The target is the carrier domain of nonribosomal peptide synthetase 7 from Gibberella zeae.

Target sequence: VPQTRIGKKLQQLWAEVLSVKVDSIGSQDHFTRLGGDSLAAMKLVASARQVGLELSVTSIFTYPVLEDCARILEADQ

Starting binder, a nanobody numbered sequentially along its chain: QVQLQESGGGLVQAGGSLRLSCAASGSTISEYMTTWYRQAPGKQREWVATMLSTGVLFYASSVEGRFTLSRDNAKNTVYLQMNSLKPEDTAVYYCNLLKGLVQYWGQGTQVTVSS

Predicted starting complex, target first:
């Protein structure tokens, strides 16, 4: 399934933060269903900044599906 | 404790190359996300490039194709190879290590690109 540039970045960051294989994360996967909690969300915010993405814990839980979160980040570009 | 030392900065003419080094002590650098930032006087700190702990690389659009990250685990060092340098690349370059919520910064190394 093709992903945008930001979606691919987000997929890599989710894998890093959640300690899961990147190829197991699809565009329709849900952050909390993959084990993401508030601590993981804070780690994701810090990691995203390190690749030039601005996320908040609020936006992660408002848009917990990878594709939806990527779409919000793309709109902010 | 964990310490970072950047090196490799200097004065270079436009079109030239420099290789920056970020050497870590007190930790294993491959366990961290390693990021280079840069800051020119009077400007906001700018993200340049990041290596994930897995080795996956990301670059800012302004440097993609000209800058290359690499890591030498035996030397506990991440490198930023900077080619085709432009005057707009002039800045202090900072290395950052991040693991979880813990991060460490170096003191910075000056890169000056003259026309």
């Amino acid at each position: 399934v093709p992903q945008t540039r930001i979606g691919k970045k987000l997929q890599q960051l989710w894998a890093e933060v959640l300690s899961v294989k990147v190829d197991s994360i699809g565009s329709q996967d849900h952050f909390t269903r993959l084990g993401g909690d508030s601590l993981a969300a804070m780690k994701l915010v810090a990691s995203a900044r390190q690749v030039g993405l601005e996320l908040s814990v609020t936006s992660i839980f408002t848009y917990p599906v990878l594709e939806d979160c990527a779409r919000i980040l793309e709109a902010d570009q | 404790q964990v310490q970072l030392q950047e090196s490799g900065g200097g004065l270079v003419q436009a079109g030239g190359s420099l290789r920056l080094s970020c050497a870590a002590s007190g930790s294993t650098i491959s366990e961290y996300m390693t990021t280079w930032y840069r800051q020119a006087p009077g400007k906001q700190r700018e993200w340049v490039a990041t290596m994930l702990s897995t080795g996956v690389l990301f670059y800012a659009s302004s440097v993609e194709g000209r800058f290359t990250l690499s890591r030498d685990n035996a030397k506990n060092t991440v490198y930023l190879q900077m080619n085709s340098l432009k005057p707009e690349d002039t800045a202090v370059y900072y290395c950052n290590l991040l693991k979880g919520l813990v991060q460490y910064w170096g003191q910075g190394t000056q890169v000056t690109v003259s026309s």

All structures and binding outcomes here are computed predictions, not measurements.

## Trial 1: Val56His

Q: How does Val56His, in the binder's CDR2 loop, change binding?

A: It is predicted to erode binding, so the starting design remains the parent sequence. Histidine rests against the target's Gln12 just as valine does, and the contacts alone do not explain the loss.

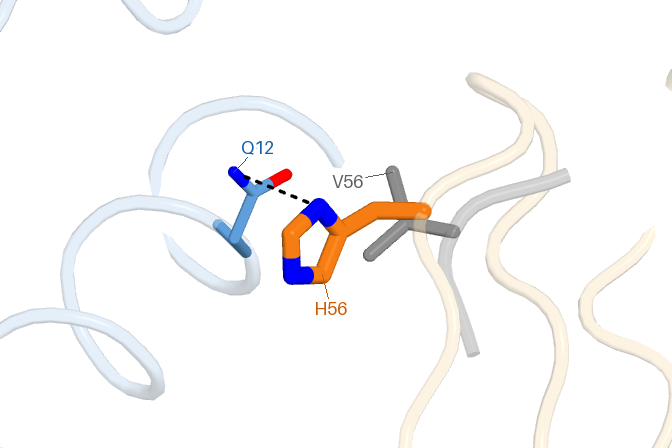
Val56His beside target Gln12, with the old side chain gray, the new one orange and the target blue. In every panel, a dashed line is a polar contact in that particular model; the description keeps to bonds found in a majority of the models.

## Trial 2: Met33Asp, Thr54Ser, Val56Ile

Q: Do Met33Asp, Thr54Ser and Val56Ile make a better binder than the parent sequence?

A: No, the prediction is a far poorer one, and all three are dropped. In the parent sequence, Met33 of CDR1 lies against target Ser47 and Gln50, Thr54 grazes target Glu16, and Val56 meets target Gln12. The variant cannot be placed reliably. A negative charge near Glu16 may be costly, but the aspartate is not tested alone.

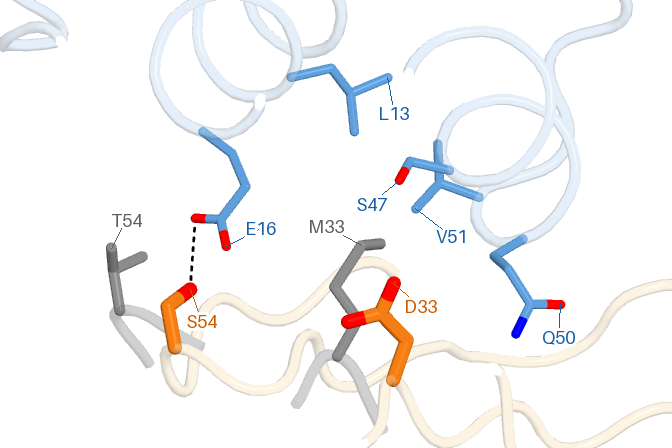
Met33Asp and Thr54Ser near target Glu16, Ser47 and Gln50.

## Trial 3: Phe58Tyr

Q: What does Phe58Tyr in CDR2 do to the interaction?

A: Nothing notable; the modelled interaction holds, and the parent sequence stays. With its added hydroxyl, the ring still covers target Lys9 and Val51 but leaves Gln12. Binder Leu52 also loses Gln12, while binder Met33 gains target Glu16, so the shifts may offset one another.

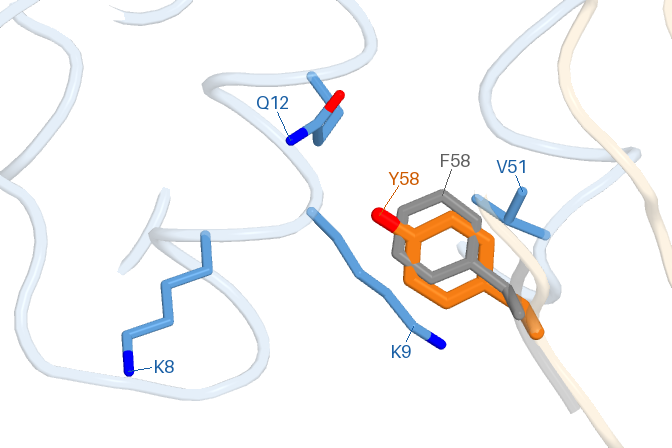
Phe58Tyr among target Lys8, Lys9, Gln12 and Val51.

## Trial 4: Val56Asn, Leu98Ser

Q: Is Val56Asn with Leu98Ser favourable or unfavourable for binding?

A: Strongly unfavourable in the prediction, so neither is kept. Binder Val56 ordinarily touches target Gln12, and Leu98 in CDR3 sits against target Ala46 and Gln50. Making both polar probably removes useful nonpolar packing, and no dependable complex emerges.

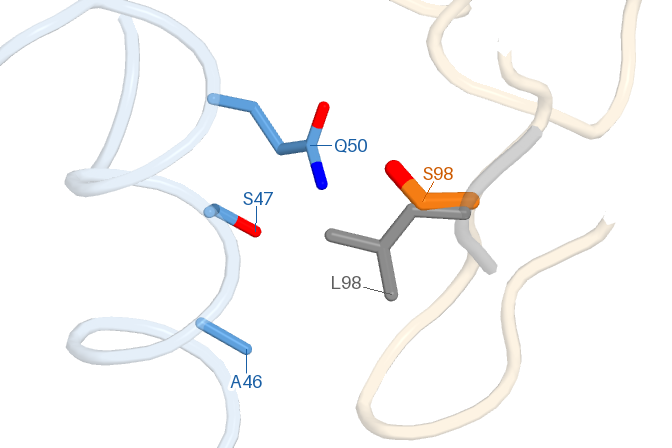
Leu98Ser beside target Ala46, Ser47 and Gln50.

## Trial 5: Tyr59Asp

Q: Would the Tyr59Asp variant outcompete the parent sequence for the target?

A: Yes, it is predicted to, and it becomes the parent sequence. This CDR2 tyrosine only brushes target Arg5, whereas aspartate forms a salt bridge and a backbone hydrogen bond with it. Pairing opposite charges plausibly helps, as may a new hydrogen bond from binder Gln103 to target Gln50.

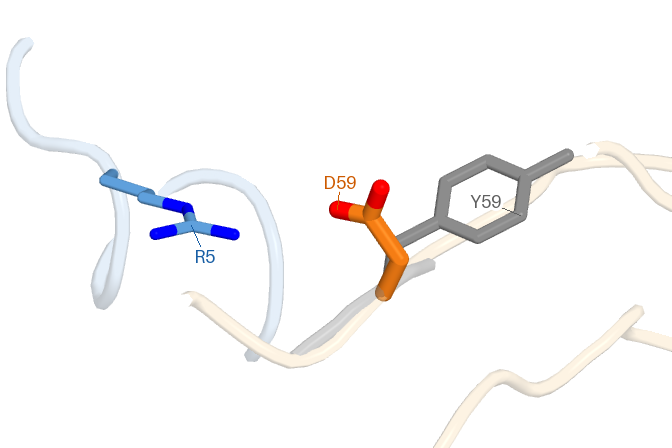
Tyr59Asp next to target Arg5.

## Trial 6: Thr35Pro

Q: How does Thr35Pro in CDR1 change binding?

A: It leaves predicted binding as is, and is not adopted. Threonine now hardly reaches target Gln50, while the proline ring packs against it. Binder Gln103 loses its hydrogen bond to that glutamine, perhaps cancelling any gain.

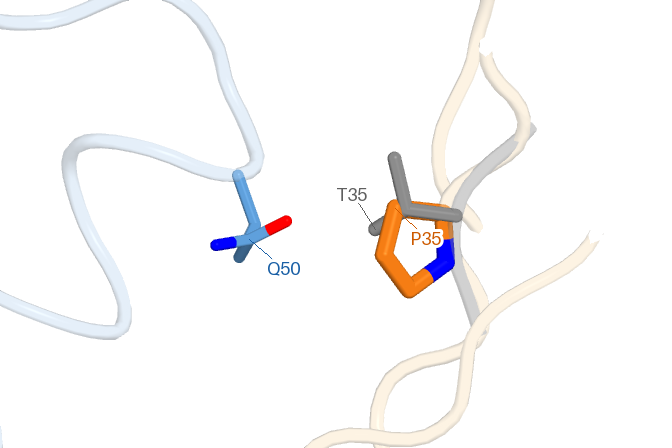
Thr35Pro beside target Gln50.

## Trial 7: Leu98Val

Q: Is the Leu98Val version a better binder than the parent sequence?

A: No, it is computed to be far poorer, and leucine stays. The leucine spans target Ala46, Ser47 and Gln50; with valine, the binder has no convincing placement. Valine is also nonpolar but is shorter and branches nearer the backbone, which suggests that shape matters here.

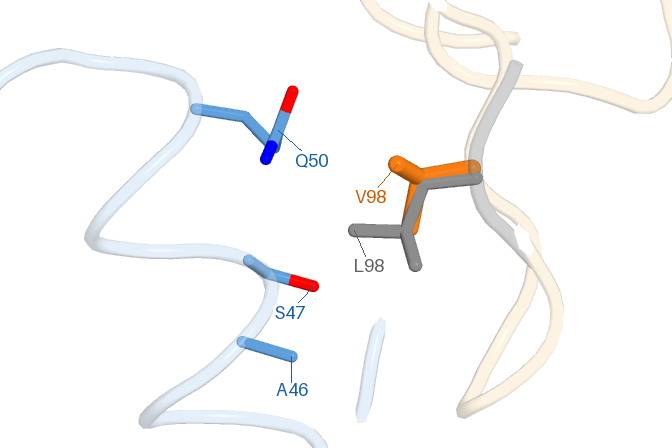
Leu98Val with target Ala46, Ser47 and Gln50.

## Trial 8: Thr35Ser, Phe58Tyr

Q: What do Thr35Ser and Phe58Tyr together do to the interaction?

A: They tighten the modelled interaction, and both enter the parent sequence. Binder residue 35 still only skims target Gln50. Binder Tyr58 keeps target Lys9 and Val51 but gives up Gln12, and binder Gln103 loses its bond to Gln50. These contacts do not account for the gain. Phe58Tyr alone is neutral in trial 3, so the serine, the combination or the Asp59 background may be responsible.

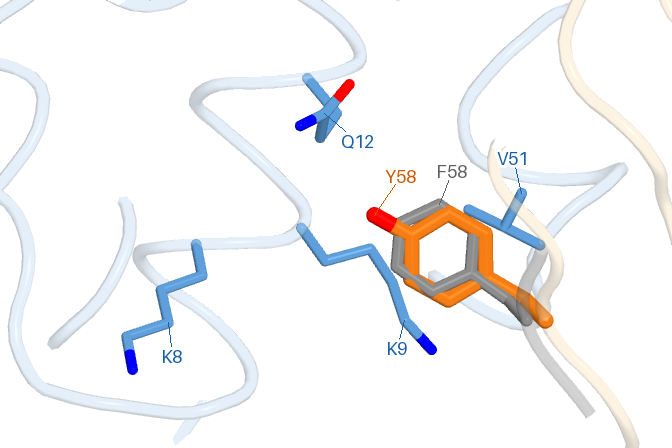
Phe58Tyr with target Lys8, Lys9, Gln12 and Val51.

## Trial 9: Asn96Ser

Q: Is Asn96Ser in CDR3 favourable or unfavourable?

A: Neither; it looks neutral in the prediction, and the parent sequence is unchanged. The shorter serine loses asparagine's hydrogen bond to target Gln50. Around that glutamine, binder Tyr37 loses its packing, but binder Thr50 gains packing and Gln103 regains its hydrogen bond, apparently compensating.

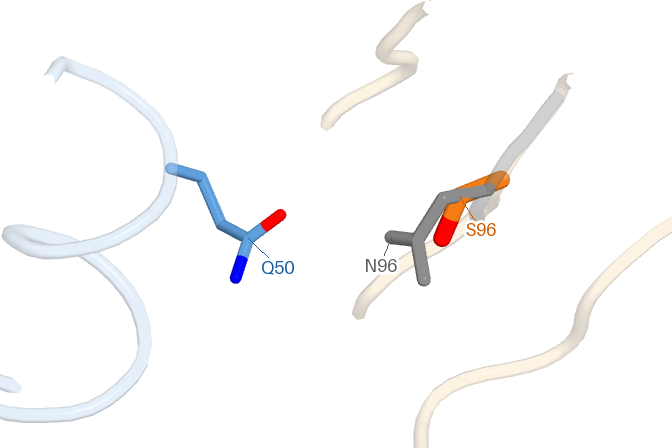
Asn96Ser near target Gln50.

## Trial 10: Ser35Thr, Thr50Arg, Tyr58Met

Q: Would a variant with Ser35Thr, Thr50Arg and Tyr58Met outcompete the parent sequence?

A: No, it is expected to lose badly, and is discarded. In the parent sequence, Ser35 grazes target Gln50, Thr50 in CDR2 hydrogen bonds to that residue's backbone and touches target Val51, and Tyr58 covers target Lys9 and Val51. The variant has no trustworthy bound arrangement. A bulky arginine may not fit, though losing the aromatic ring could matter too.

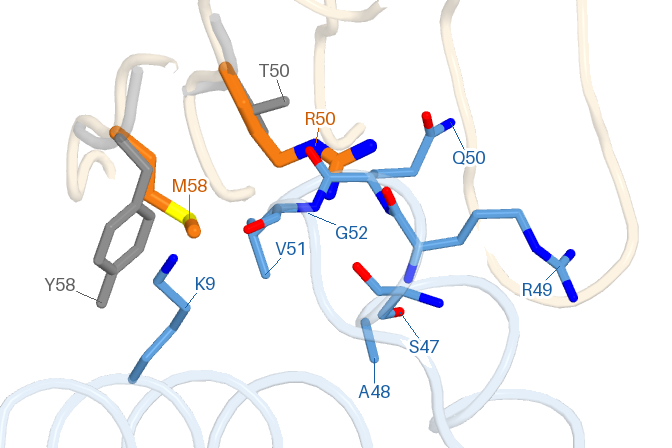
Tyr58Met and Thr50Arg laid onto the earlier design's pose, near target Lys9, Gln50 and Val51.

## Trial 11: Met33Ile, Thr54Ser, Asn96Ser

Q: How do Met33Ile, Thr54Ser and Asn96Ser change binding?

A: They boost predicted binding, and all three join the parent sequence. Binder Ile33 keeps methionine's contacts with target Glu16, Ser47 and Gln50, and binder Ser54 lightly touches target Glu16 as well as Gln12. Asn96Ser repeats the exchanges of trial 9, restoring binder Gln103's bond to Gln50. The less flexible isoleucine may fill its site more economically, but no mutation can take sole credit.

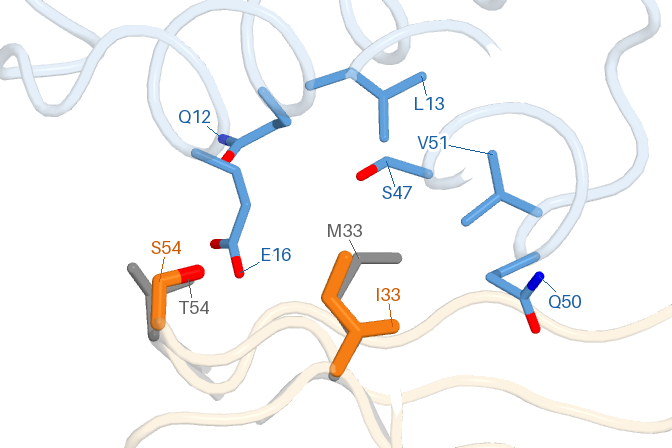
Met33Ile and Thr54Ser among target Gln12, Glu16, Ser47 and Gln50.

## Trial 12: Ser35Thr

Q: Does Ser35Thr give a better binder than the parent sequence?

A: No, it gives a poorer one in the model, so serine stays. Threonine makes a hydrogen bond to target Gln50, which serine scarcely reaches. The contacts leave the loss unexplained, a reminder that an extra hydrogen bond need not help.

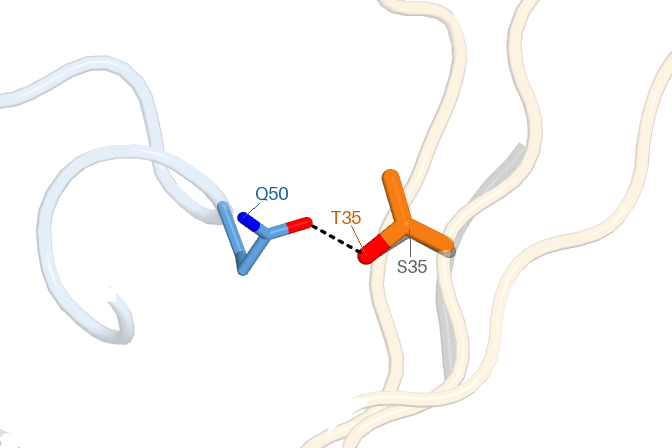
Ser35Thr next to target Gln50.

## Trial 13: Thr50Ala, Ser54Asn, Leu98Ile

Q: What do Thr50Ala, Ser54Asn and Leu98Ile do to the interaction?

A: They greatly loosen the computed interaction and are set aside. Binder Ala50 keeps target Val51 but loses both the packing and the backbone bond with target Gln50. Binder Ile33 and Gln103 also let go of Gln50, though Ile98 retains leucine's contacts. New hydrogen bonds join binder Asn54 to target Gln12, and binder Tyr37 to the backbone of target Arg49. The losses around Gln50 may outweigh them.

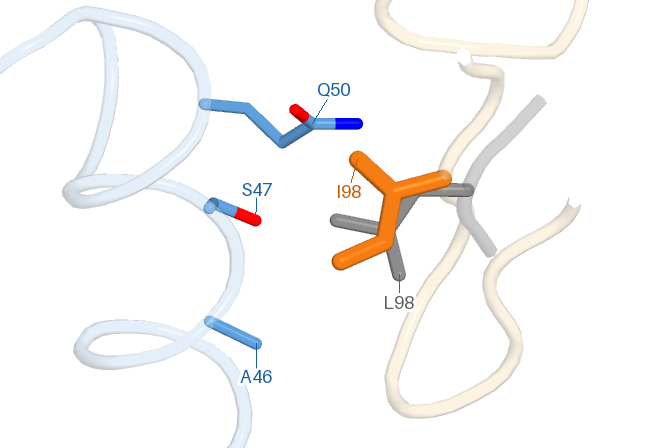
Leu98Ile beside target Ala46, Ser47 and Gln50.

## Trial 14: Ser53Arg, Tyr58Gly, Gly100Glu

Q: Are Ser53Arg, Tyr58Gly and Gly100Glu together favourable or unfavourable?

A: They are predicted to be very unfavourable, and none is kept. In the parent sequence, Ser53 of CDR2 bonds to target Glu16 through both backbone and side chain, Tyr58 lies on target Lys9 and Val51, and Gly100 of CDR3 brushes target Lys43 and Ala46. Although the new charges look complementary to Glu16 and Lys43, the variant cannot be positioned with confidence. Crowding or the missing ring could be why.

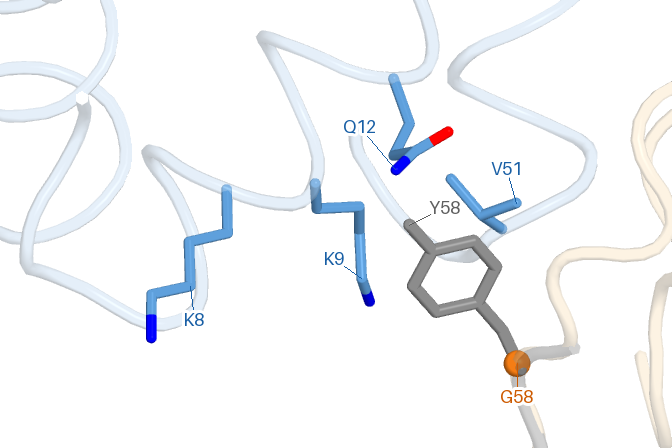
Tyr58Gly laid onto the earlier design's pose, with target Lys8, Lys9, Gln12 and Val51.

## Trial 15: Leu52Lys

Q: Would the Leu52Lys variant outcompete the parent sequence?

A: No, it is predicted to lose by a wide margin, so leucine remains. This CDR2 residue leans on target Gln12, and lysine yields no reliable complex. Partly burying a charge without a good partner is a plausible cause.

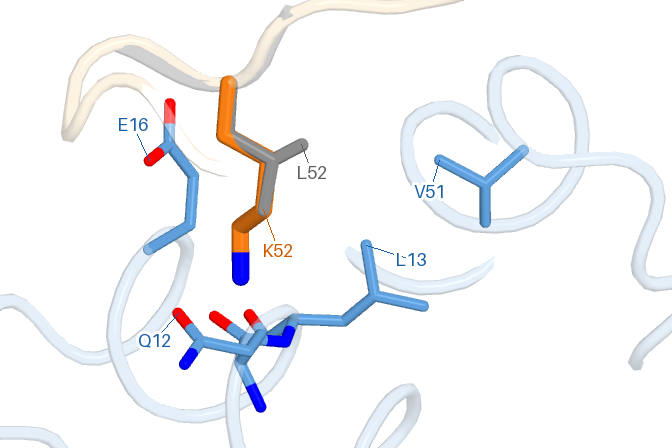
Leu52Lys laid onto the earlier design's pose, near target Gln12, Leu13, Glu16 and Val51.

## Trial 16: Val56Asn

Q: How does Val56Asn on its own change binding?

A: It sharply erodes predicted binding and is dropped. Valine sits against target Gln12, while asparagine hardly touches it. Together with the histidine of trial 1, this suggests that the position prefers compact nonpolar packing, even beside a polar target residue.

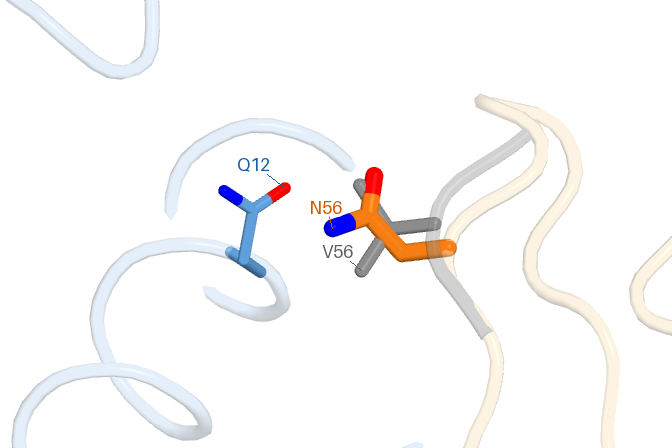
Val56Asn beside target Gln12.

## Trial 17: Gln103Asn

Q: Is the version with Gln103Asn in CDR3 the better binder?

A: No, it is modelled as much poorer, and glutamine stays. Asparagine offers the same amide on a chain one carbon shorter, and the hydrogen bond to target Gln50 fades to a glancing contact. In this parent sequence, reach appears to matter.

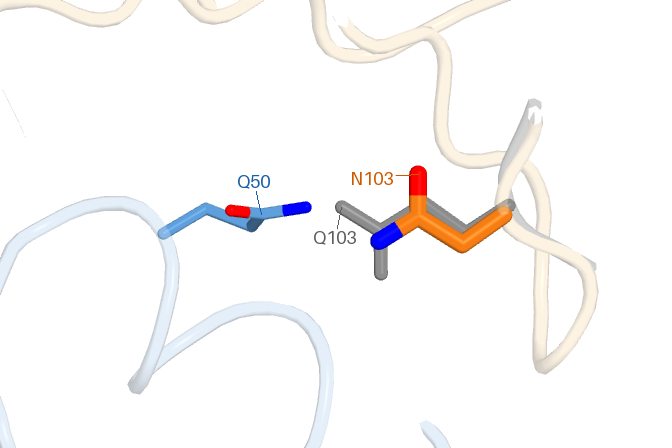
Gln103Asn near target Gln50.

## Trial 18: Leu98Tyr

Q: What does Leu98Tyr do to the interaction?

A: It loosens the predicted interaction severely and is not retained. Leucine fits against target Ala46 and Gln50, but the tyrosine variant finds no credible placement. Its rigid ring may be too large for the space beside this helix.

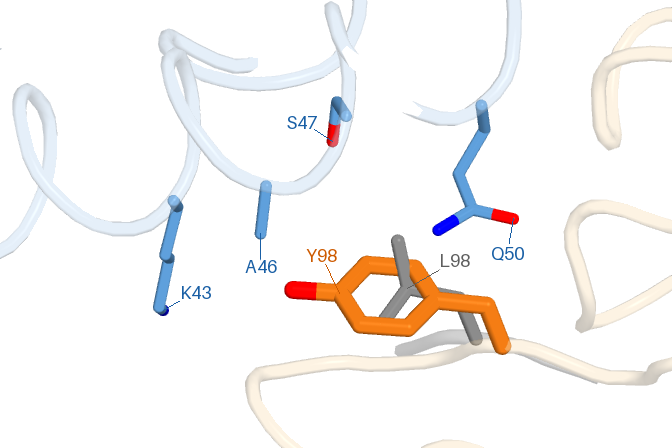
Leu98Tyr with target Lys43, Ala46, Ser47 and Gln50.

## Trial 19: Ser53Gly, Leu98Met

Q: Is Ser53Gly with Leu98Met favourable or unfavourable?

A: Highly unfavourable as computed, so the parent sequence stands. Binder Gly53 keeps the backbone hydrogen bond to target Glu16 but has no hydroxyl for the second bond. Binder Met98 holds target Ala46 and Gln50 and adds Ser47. The lost bond, methionine's different shape or both could be responsible.

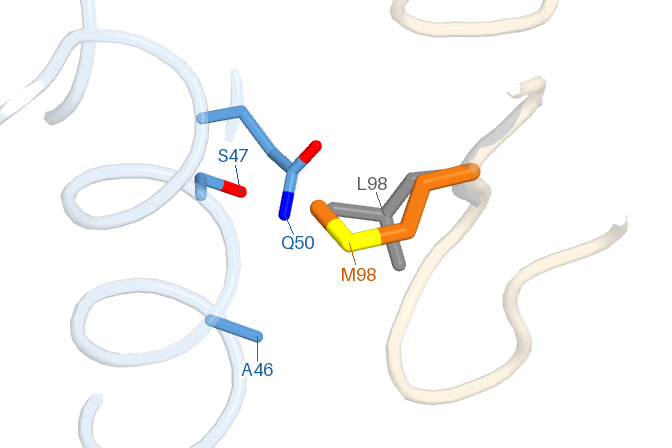
Leu98Met beside target Ala46, Ser47 and Gln50.

## The final design

The best design comes from trial 11 and is predicted to bind far better than the start. It carries Met33Ile, Thr35Ser, Thr54Ser, Phe58Tyr, Tyr59Asp and Asn96Ser, and its interface is modelled with confidence.

Final sequence: QVQLQESGGGLVQAGGSLRLSCAASGSTISEYITSWYRQAPGKQREWVATMLSSGVLYDASSVEGRFTLSRDNAKNTVYLQMNSLKPEDTAVYYCSLLKGLVQYWGQGTQVTVSS

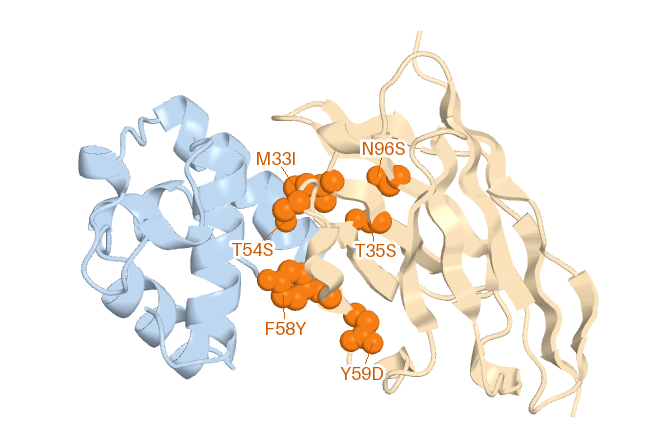
The final complex, with the target pale blue, the binder pale orange and side chains that differ from the start as orange spheres.

## What this target wants

The predictions favour a binder that surrounds target Gln50. Binder Tyr37 and Gln103 hydrogen bond to it, Trp47 and Thr50 bond to its backbone, and Ile33 and Leu98 supply nonpolar packing. Position 103 does better with glutamine's reach, and every variant that replaces Leu98 fares far worse.

Around this centre, the favoured binder has aliphatic Leu52 and Val56 against target Gln12, a small hydrogen-bonding Ser53 facing target Glu16, and an aromatic ring at 58 over target Lys9 and Val51. Binder Leu101 covers target Met42 and Lys43, though like Tyr37 and Trp47 it is never varied. Serine is preferred to threonine at 35 in the final design. Aspartate at 59 helps when introduced, although its salt bridge to target Arg5 is not among the final design's main contacts.

The predictions argue against reshaping binder Leu98, shortening Gln103, or placing lysine at 52 or polar side chains at 56. Charges at 33, 50, 53 or 100 and loss of the ring at 58 also look risky, but that evidence comes only from combined mutations.